Side-chain swaps in a minibinder against Helicobacter pylori LptA

A phenylalanine on a strand of the target sat at the heart of the binding site, with binder side chains gathered around its ring. The target was LptA, a periplasmic lipopolysaccharide transport protein from Helicobacter pylori, and the binder was a miniprotein of 79 residues. All structures were computed, and every stated effect on binding came from a calculated interface score rather than an experiment.

Target sequence: KKKTKTAVIQGNVQIKKGKDRLFADKVSVFLNDKRKPERYEATGNTHFNIFTEDNREISGSADKLIYNALNGEYKLLQNAVVREVGKSNVITGDEIILNKAKGYADVLGSAKRPAKFVFDMEDINEENRKAKLKKKGAKEKP

Starting binder: MFFFRLRPYKTENPDEIREKYLKKAKKKGYKIVLLTDNQLLIQLSEKNYLAVNVADGKISITNAILKDGKLYMEAYPPQ

Predicted structure:
Amino acid sequence: KKKTKTAVIQGNVQIKKGKDRLFADKVSVFLNDKRKPERYEATGNTHFNIFTEDNREISGSADKLIYNALNGEYKLLQNAVVREVGKSNVITGDEIILNKAKGYADVLGSAKRPAKFVFDMEDINEENRKAKLKKKGAKEKP
Amino acid sequence: MFFFRLRPYKTENPDEIREKYLKKAKKKGYKIVLLTDNQLLIQLSEKNYLAVNVADGKISITNAILKDGKLYMEAYPPQ
């Protein structure tokens, strides 16, 4: 019979993994049958700072954050905001699904809070340059 | 690179749909501003862009407006 065990951490919680940081008033850790964490739920002043593979700093906040260890997804629920530190790049919505390993963030909205995105055009131009360089390296076949 | 999608949806053929947008854009002479494995950004006019991004069996097709060097993507609610 499936049984989820829960550990609760309260009081200025800070969770670290490498350079990544998650902050909340309360974090619930849901464990599987082998006592390994499979889901984290954070509430209360929830915010985080994480780094992409190319070392760009992303910060975000929401009323609730859920990390699913099974698929590597971070869900930011209600009043969700994600921004790139030091730049104008911002997304907002009711829900943001972020997958750091796969390198994307999906934004969902509703009638109350439409999904919005602002992105600096200079960053898009730089990404285009990087993509062209990577294609040249990957396309070489003898 | 990290990319963003507004209101992506599941579809059977996300890559095929994206390819259709790319071919149509080339046929109409629109500028392809960004083309990666996951991202397609098409300039439709001086200020109007179309983003077609795919990953994990989902696609997002979003209009964007260029203003003061920044692209704004707006997803209007259904109501």

In the starting model, the binder's first strand paired with the target backbone from Gly103 to Val107, and its sixth strand paired with the stretch from Ala115 to Phe119. Binder residues Phe4, Leu6 and Met73 met the central phenylalanine, target Phe117. Each round applied one or more swaps to the parent, the best design up to that point, and was judged against it. Swaps always refer to binder residues.

Round 1 combined Phe3His, Leu35Phe and Leu66Phe, and was inferior by the score. His3, in the first strand, kept the backbone pairing and the contact with target Tyr104, but traded packing against Gly103 for a hydrogen bond to its backbone. Phe35 lost the leucine's faint contact with target Ala131 and Lys135, while Phe66 still met Met121. A smaller, more polar ring at position 3 may have covered the target strand less well, although no swap was isolated.

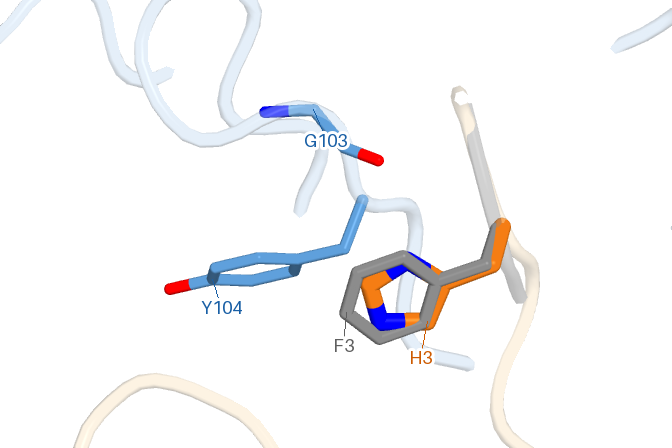
Phe3His beside target Gly103 and Tyr104, with the old side chain in gray, the new one in orange and target residues in blue. Here and below, any dashes link polar atoms that lie close in one sampled model; some don't hold up in repeat predictions, and the text doesn't count them.

Round 2 introduced Pro8Met, Val33Asn and Leu66Tyr, and the score was about level with the parent's. Met8 gave up the proline's contact with target Asp106, Asn33 only grazed the target helix as valine had, and Tyr66 stayed against Met121. Backbone bonds to target Val107 were lost, while binder Leu35 gained a hydrogen bond to Asn128 and Met73 reached Phe119. These changes may have offset one another, and the parent was retained.

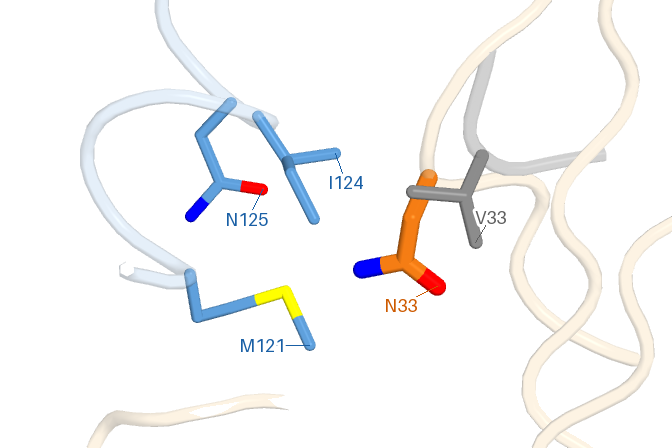
Val33Asn near target Met121, Ile124 and Asn125.

In round 3, Arg7Glu, Leu34Pro and Asp56Ile gave an inferior score. Glu7 rested against target Leu108 but lacked the backbone bond to Val107. Pro34, a residue poorly suited to a strand, lost nearly all of the leucine's contact with helical Ile124, Glu127 and Asn128 of the target. Ile56 could form neither the aspartate's salt bridge to target Lys102 nor its hydrogen bond to Tyr104. Any of these losses could have contributed.

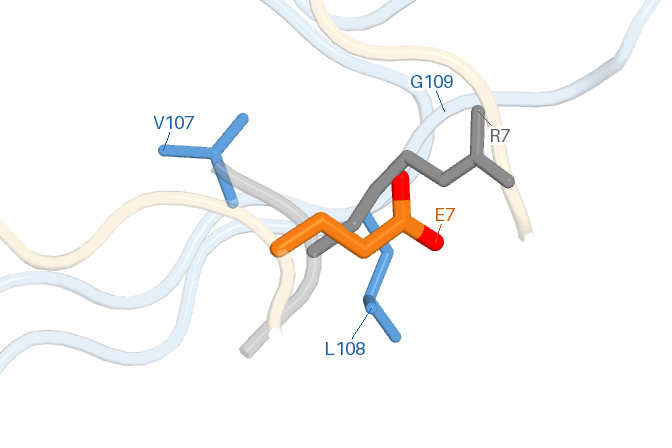
Arg7Glu alongside target Val107, Leu108 and Gly109.

Arg5Lys, Asp56Ser and Tyr72Asn, tested together in round 4, proved inferior by the score. Lys5 preserved the strand pairing and the salt bridge to target Asp106, and Asn72 still touched Val118. The short, uncharged Ser56 made no lasting target contact, and its neighbor Ala55 came away from Tyr104. As in round 3, this suggested a role for the loop aspartate, without separating it from the accompanying swaps.

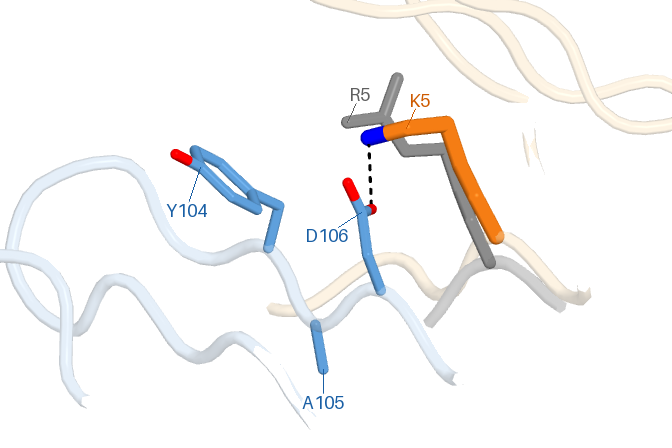
Arg5Lys with target Tyr104, Ala105 and Asp106.

Round 5 tested Leu35Asp alone and left the score essentially unchanged. The leucine, in the second strand, had only brushed target Ala131 and Lys135, whereas the aspartate formed a salt bridge and a backbone hydrogen bond with Lys135. Exposed charge pairs compete with water, which may explain why the new bonds added so little. The swap was not adopted in this round.

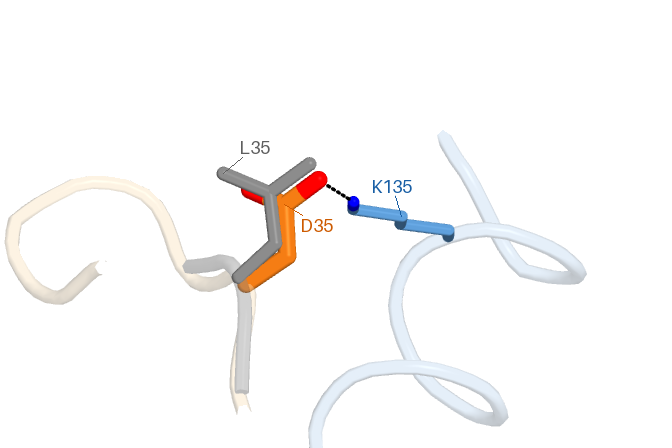
Leu35Asp next to target Lys135.

The score rated Lys70Trp, in round 6, inferior to the parent. Lysine in the sixth strand had lain against target Ser88 and Val118. Tryptophan kept those partners and extended to Phe119 and Asp120, while binder Phe2 lost contact with Thr52. Broader contact thus brought no predicted benefit, perhaps because a flexible positive side chain suited the neighborhood of acidic Asp120 better than a bulky ring.

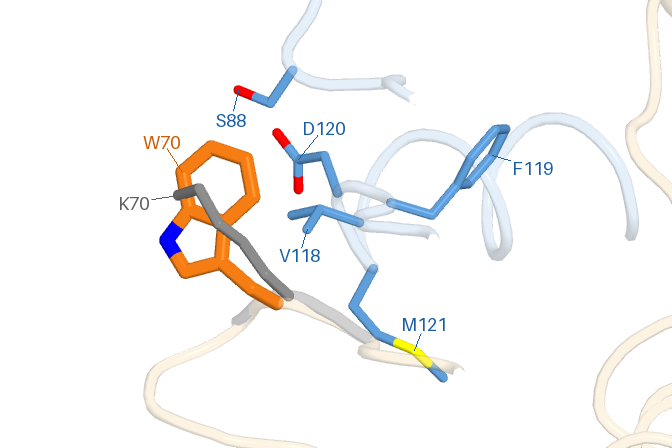
Lys70Trp among target Ser88, Val118, Phe119, Asp120 and Met121.

Round 7 brought Lys20Gln, Tyr30Leu and Gln79Asn, with no appreciable change in the score. Position 20, in a helix, and position 30, in a loop, had no persistent target contact before or after. Shortening the terminal glutamine removed only a glancing contact with target Ala111. The swaps were presumably too peripheral to matter and were not kept.

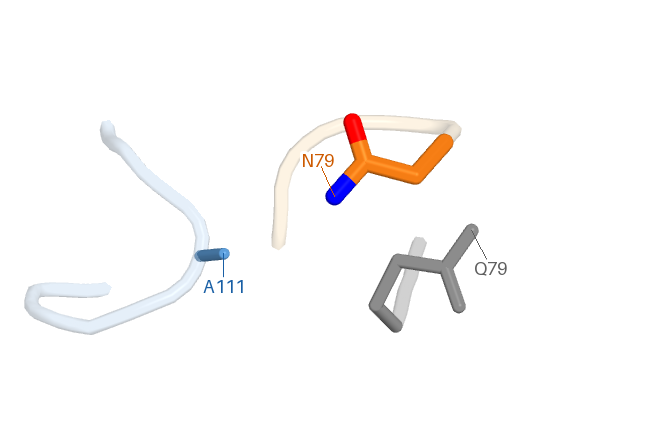
Gln79Asn near target Ala111, with the old binder overlaid on the new pose.

Phe3Tyr was the sole swap in round 8, and it was inferior by the score. Tyrosine maintained the backbone bonds to target Gly103 and Ala105 and the contact with Tyr104, but no longer lay against Gly103. The added hydroxyl gained no hydrogen bond to the target, so it may have been an uncompensated polar group at a position better served by a plain ring.

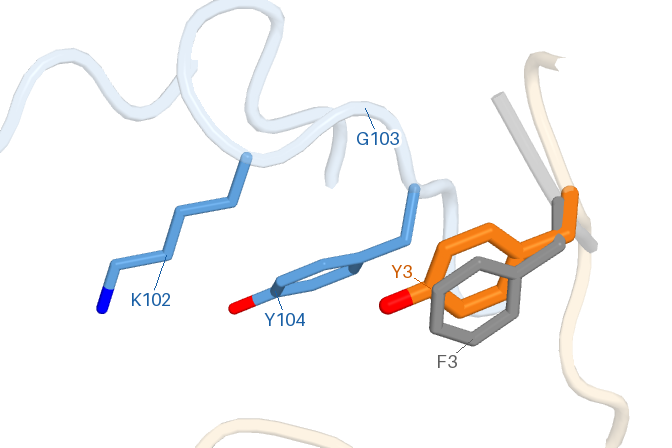
Phe3Tyr beside target Lys102, Gly103 and Tyr104.

Round 9 joined Phe3Tyr to Lys23Glu and Tyr72Leu, and the result was inferior by the score. Glu23 lay away from the target, Leu72 took over the contact with Val118, and binder Glu74 gained a salt bridge to Lys116. Round 8 made Phe3Tyr the likeliest cause. Here, however, the tyrosine did retain its packing against Gly103, so losing that contact could not fully explain its cost.

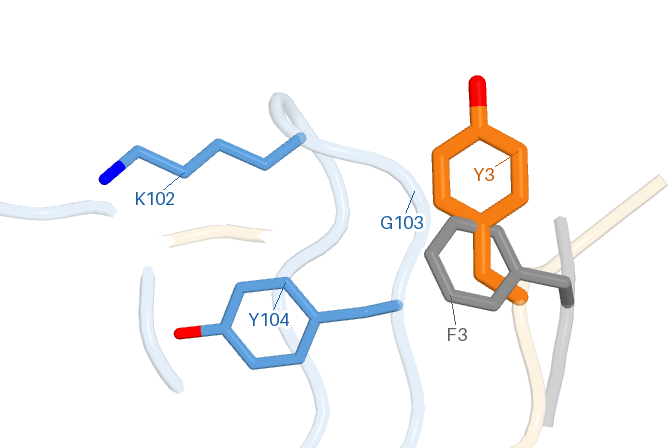
Phe3Tyr, made with Lys23Glu and Tyr72Leu, shown against target Lys102, Gly103 and Tyr104.

With Phe4Met in round 10, the design scored on a par with the parent. The phenylalanine had reached from the first strand into a hydrophobic patch formed by target Ile91, Ala105, Phe117 and Phe119. Methionine met all of these except Ala105. The patch therefore appeared not to require an aromatic partner, but the parent stayed as it was.

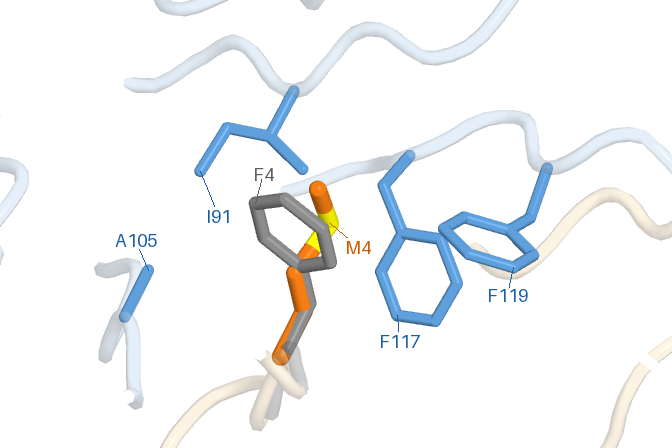
Phe4Met among target Ile91, Ala105, Phe117 and Phe119.

Round 11 combined Arg7Asn, Leu35Asp and Tyr72Leu, and was superior by the score. Asn7, in the loop after the first strand, kept the backbone bond to target Val107 and added a hydrogen bond to the backbone of Gly109. Asp35 formed a backbone bond to Lys135, and Leu72 lay against Val118 as tyrosine had. Elsewhere, packing was lost between binder Arg5 and Asp106, Leu6 and Val107, and Leu34 and Ile124. Since Leu35Asp alone had been neutral, a short amide securing the end of the strand pairing was a plausible source of the gain, but Arg7Asn was not tested by itself. All three swaps passed into the new parent.

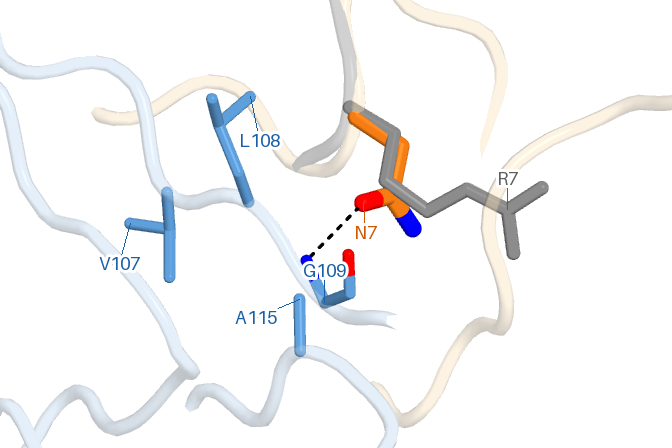
Arg7Asn with target Val107, Leu108, Gly109 and Ala115.

In round 12, Phe4Ile produced a design superior by the score. Isoleucine met target Ile91, Phe117 and Phe119 and, like methionine, left Ala105 untouched. Binder Leu6 regained its contact with Val107, while Asp35 lost its bond to Lys135. Isoleucine branches at the beta carbon and favors strand geometry, so it may have steadied the first strand while fitting the patch compactly. This design became the parent.

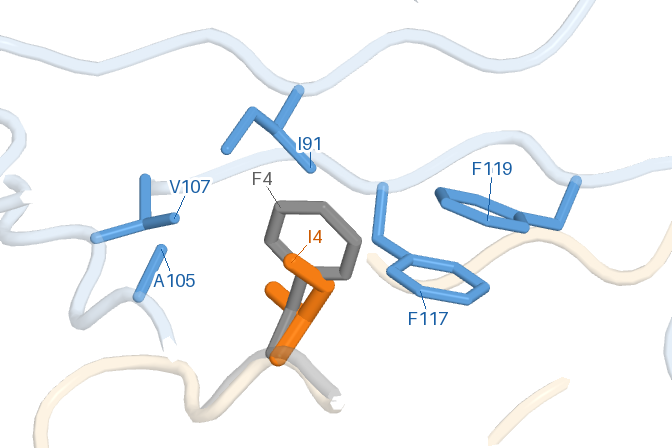
Phe4Ile among target Ile91, Ala105, Val107, Phe117 and Phe119.

Met1Gln, Phe3Tyr and Leu6Ala made up round 13, which was far inferior by the score. Gln1 was marginal to the interface, and Tyr3 kept the strand pairing. Leu6 had spanned target Val107, Ala115 and Phe117, but alanine reached only Phe117. Binder Asp56 also lost its hydrogen bond to Tyr104. A gap left in the hydrophobic center probably added to the cost already seen for Phe3Tyr.

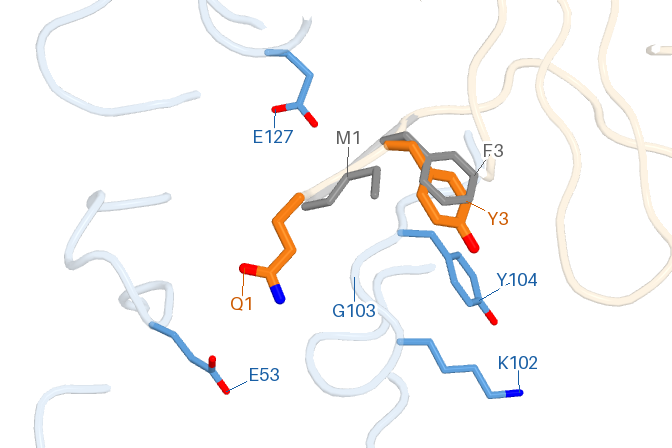
Phe3Tyr and Met1Gln with target Glu53, Lys102, Gly103, Tyr104 and Glu127.

Round 14 applied Phe3Tyr, Gln39His and Leu66Glu, and the score was inferior to the parent's. Tyr3 made the same contacts as phenylalanine, and position 39 remained clear of the target. Glu66 still touched target Met121, though it set a charge beside a nonpolar side chain. Binder Asp56 lost its bonds to Lys102 and Tyr104. The result was consistent with the earlier tyrosine rounds, leaving the share of Leu66Glu unknown.

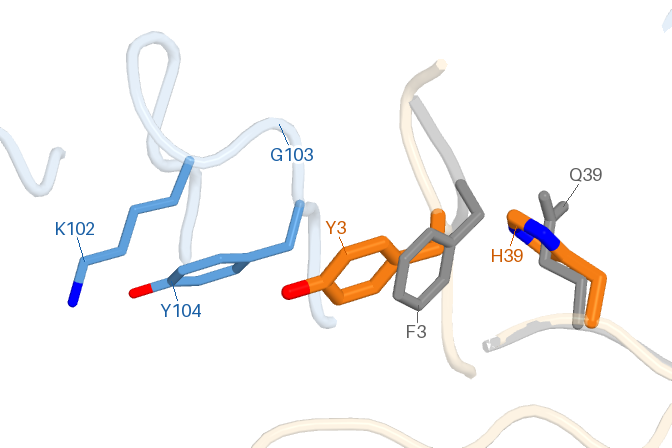
Phe3Tyr and Gln39His, with target Lys102, Gly103 and Tyr104.

The single swap Ile4Leu, in round 15, was far inferior by the score. Leucine touched target Ile91, Phe117 and Phe119 and added Ala105, so the contacts did not explain the drop. Because the two side chains are isomers, shape was the likely cause. A branch one carbon farther from the backbone may have fitted awkwardly, where methionine could flex and phenylalanine could lie flat.

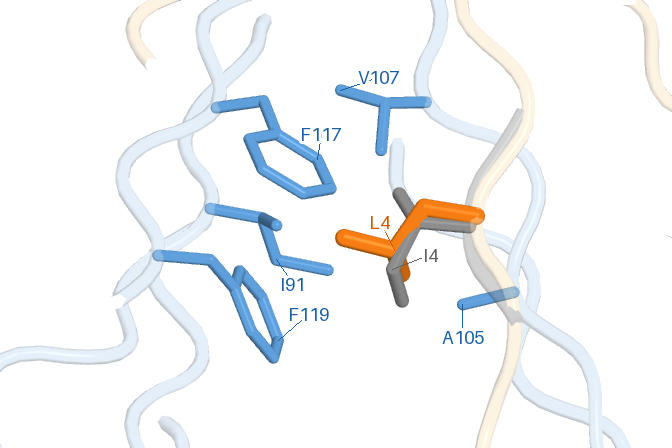
Ile4Leu among target Ile91, Ala105, Val107, Phe117 and Phe119.

Glu12Asp, in round 16, made no real difference to the score. This loop position kept its charge and had no stable target contact in either form. The salt bridge between binder Glu74 and target Lys116 reappeared without evident benefit, and the swap was not kept.

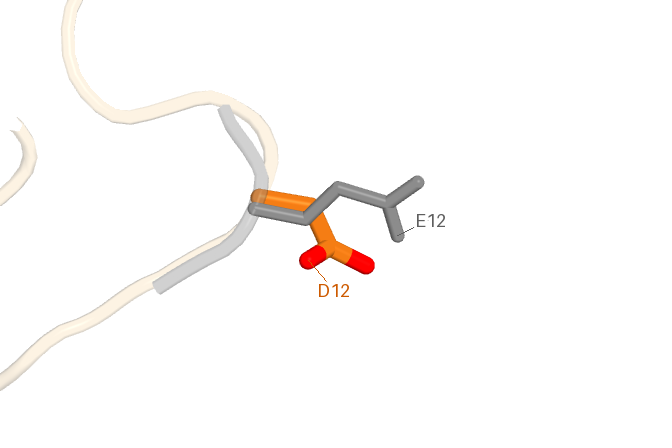
Glu12Asp, with no target residue close enough to be drawn.

Round 17 combined Phe2Ile, Arg5Gln and Leu66Phe, and came out far inferior by the score. Ile2 kept target Leu98, Gly103 and Tyr104 but exchanged Ala105 for Thr52 and Lys100. Neutral Gln5 retained the backbone pairing while losing the salt bridge to Asp106 and the packing against it and Tyr104. Phe66 remained on Met121. Binder Ile4 also lost Phe119, and the salt bridges from Asp56 to Lys102 and from Lys70 to Asp120 disappeared. Disruption around the first strand was a likely cause, though no single swap could be blamed.

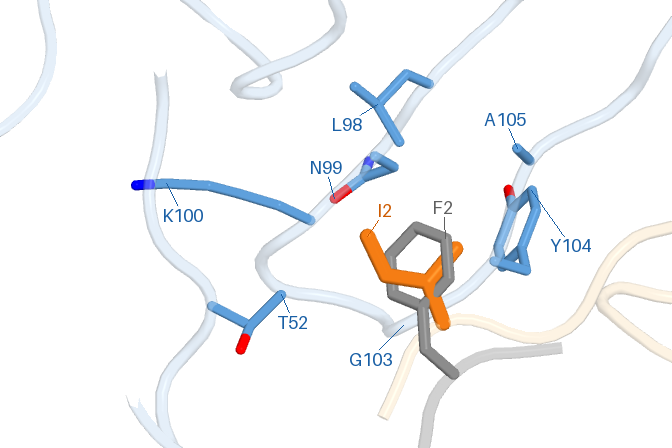
Phe2Ile with target Thr52, Leu98, Asn99, Lys100, Gly103, Tyr104 and Ala105.

The best design overall was that of round 12, carrying Phe4Ile, Arg7Asn, Leu35Asp and Tyr72Leu. It was far superior to the starting binder by the score, and its interface was predicted with confidence.

Final binder: MFFIRLNPYKTENPDEIREKYLKKAKKKGYKIVLDTDNQLLIQLSEKNYLAVNVADGKISITNAILKDGKLLMEAYPPQ

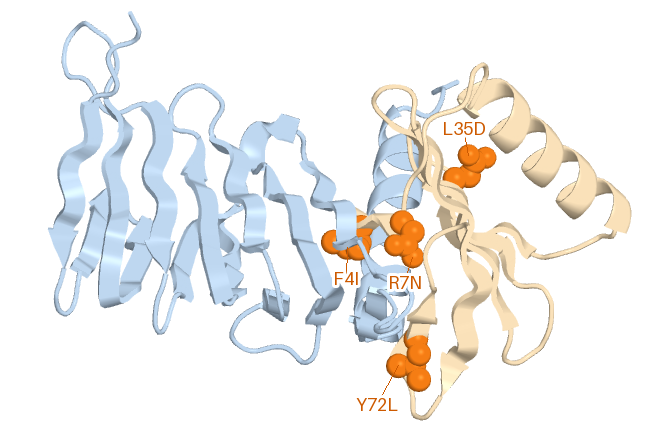
The whole final complex, with the target in pale blue, the binder in pale orange and the side chains that differ from the start as orange spheres.

For this target, the predictions favored a binder that paired its backbone with both Gly103 to Val107 and Ala115 to Phe119, and filled the hydrophobic surface between them. Single swaps gave the firmest guidance: isoleucine at binder position 4 against target Ile91, Phe117 and Phe119, phenylalanine at position 3 beside Tyr104, and lysine rather than tryptophan at position 70 near Asp120. Combined swaps pointed, less certainly, to an aromatic ring at position 2, a positive side chain at 5 facing Asp106, leucine at 6 over Val107 and Phe117, asparagine at 7 for the Gly109 backbone, and aspartate at 56 for Lys102 and Tyr104. In the best model, nonpolar binder residues 66 and 71 to 73 also covered target Phe117, Val118, Met121 and Ile124. The predictions argued against leucine at 4, tyrosine at 3, a bulky ring at 70 and, more tentatively, shrinking Leu6 or removing the charges at 5 and 56. Peripheral swaps and an added salt bridge at the rim brought little predicted gain.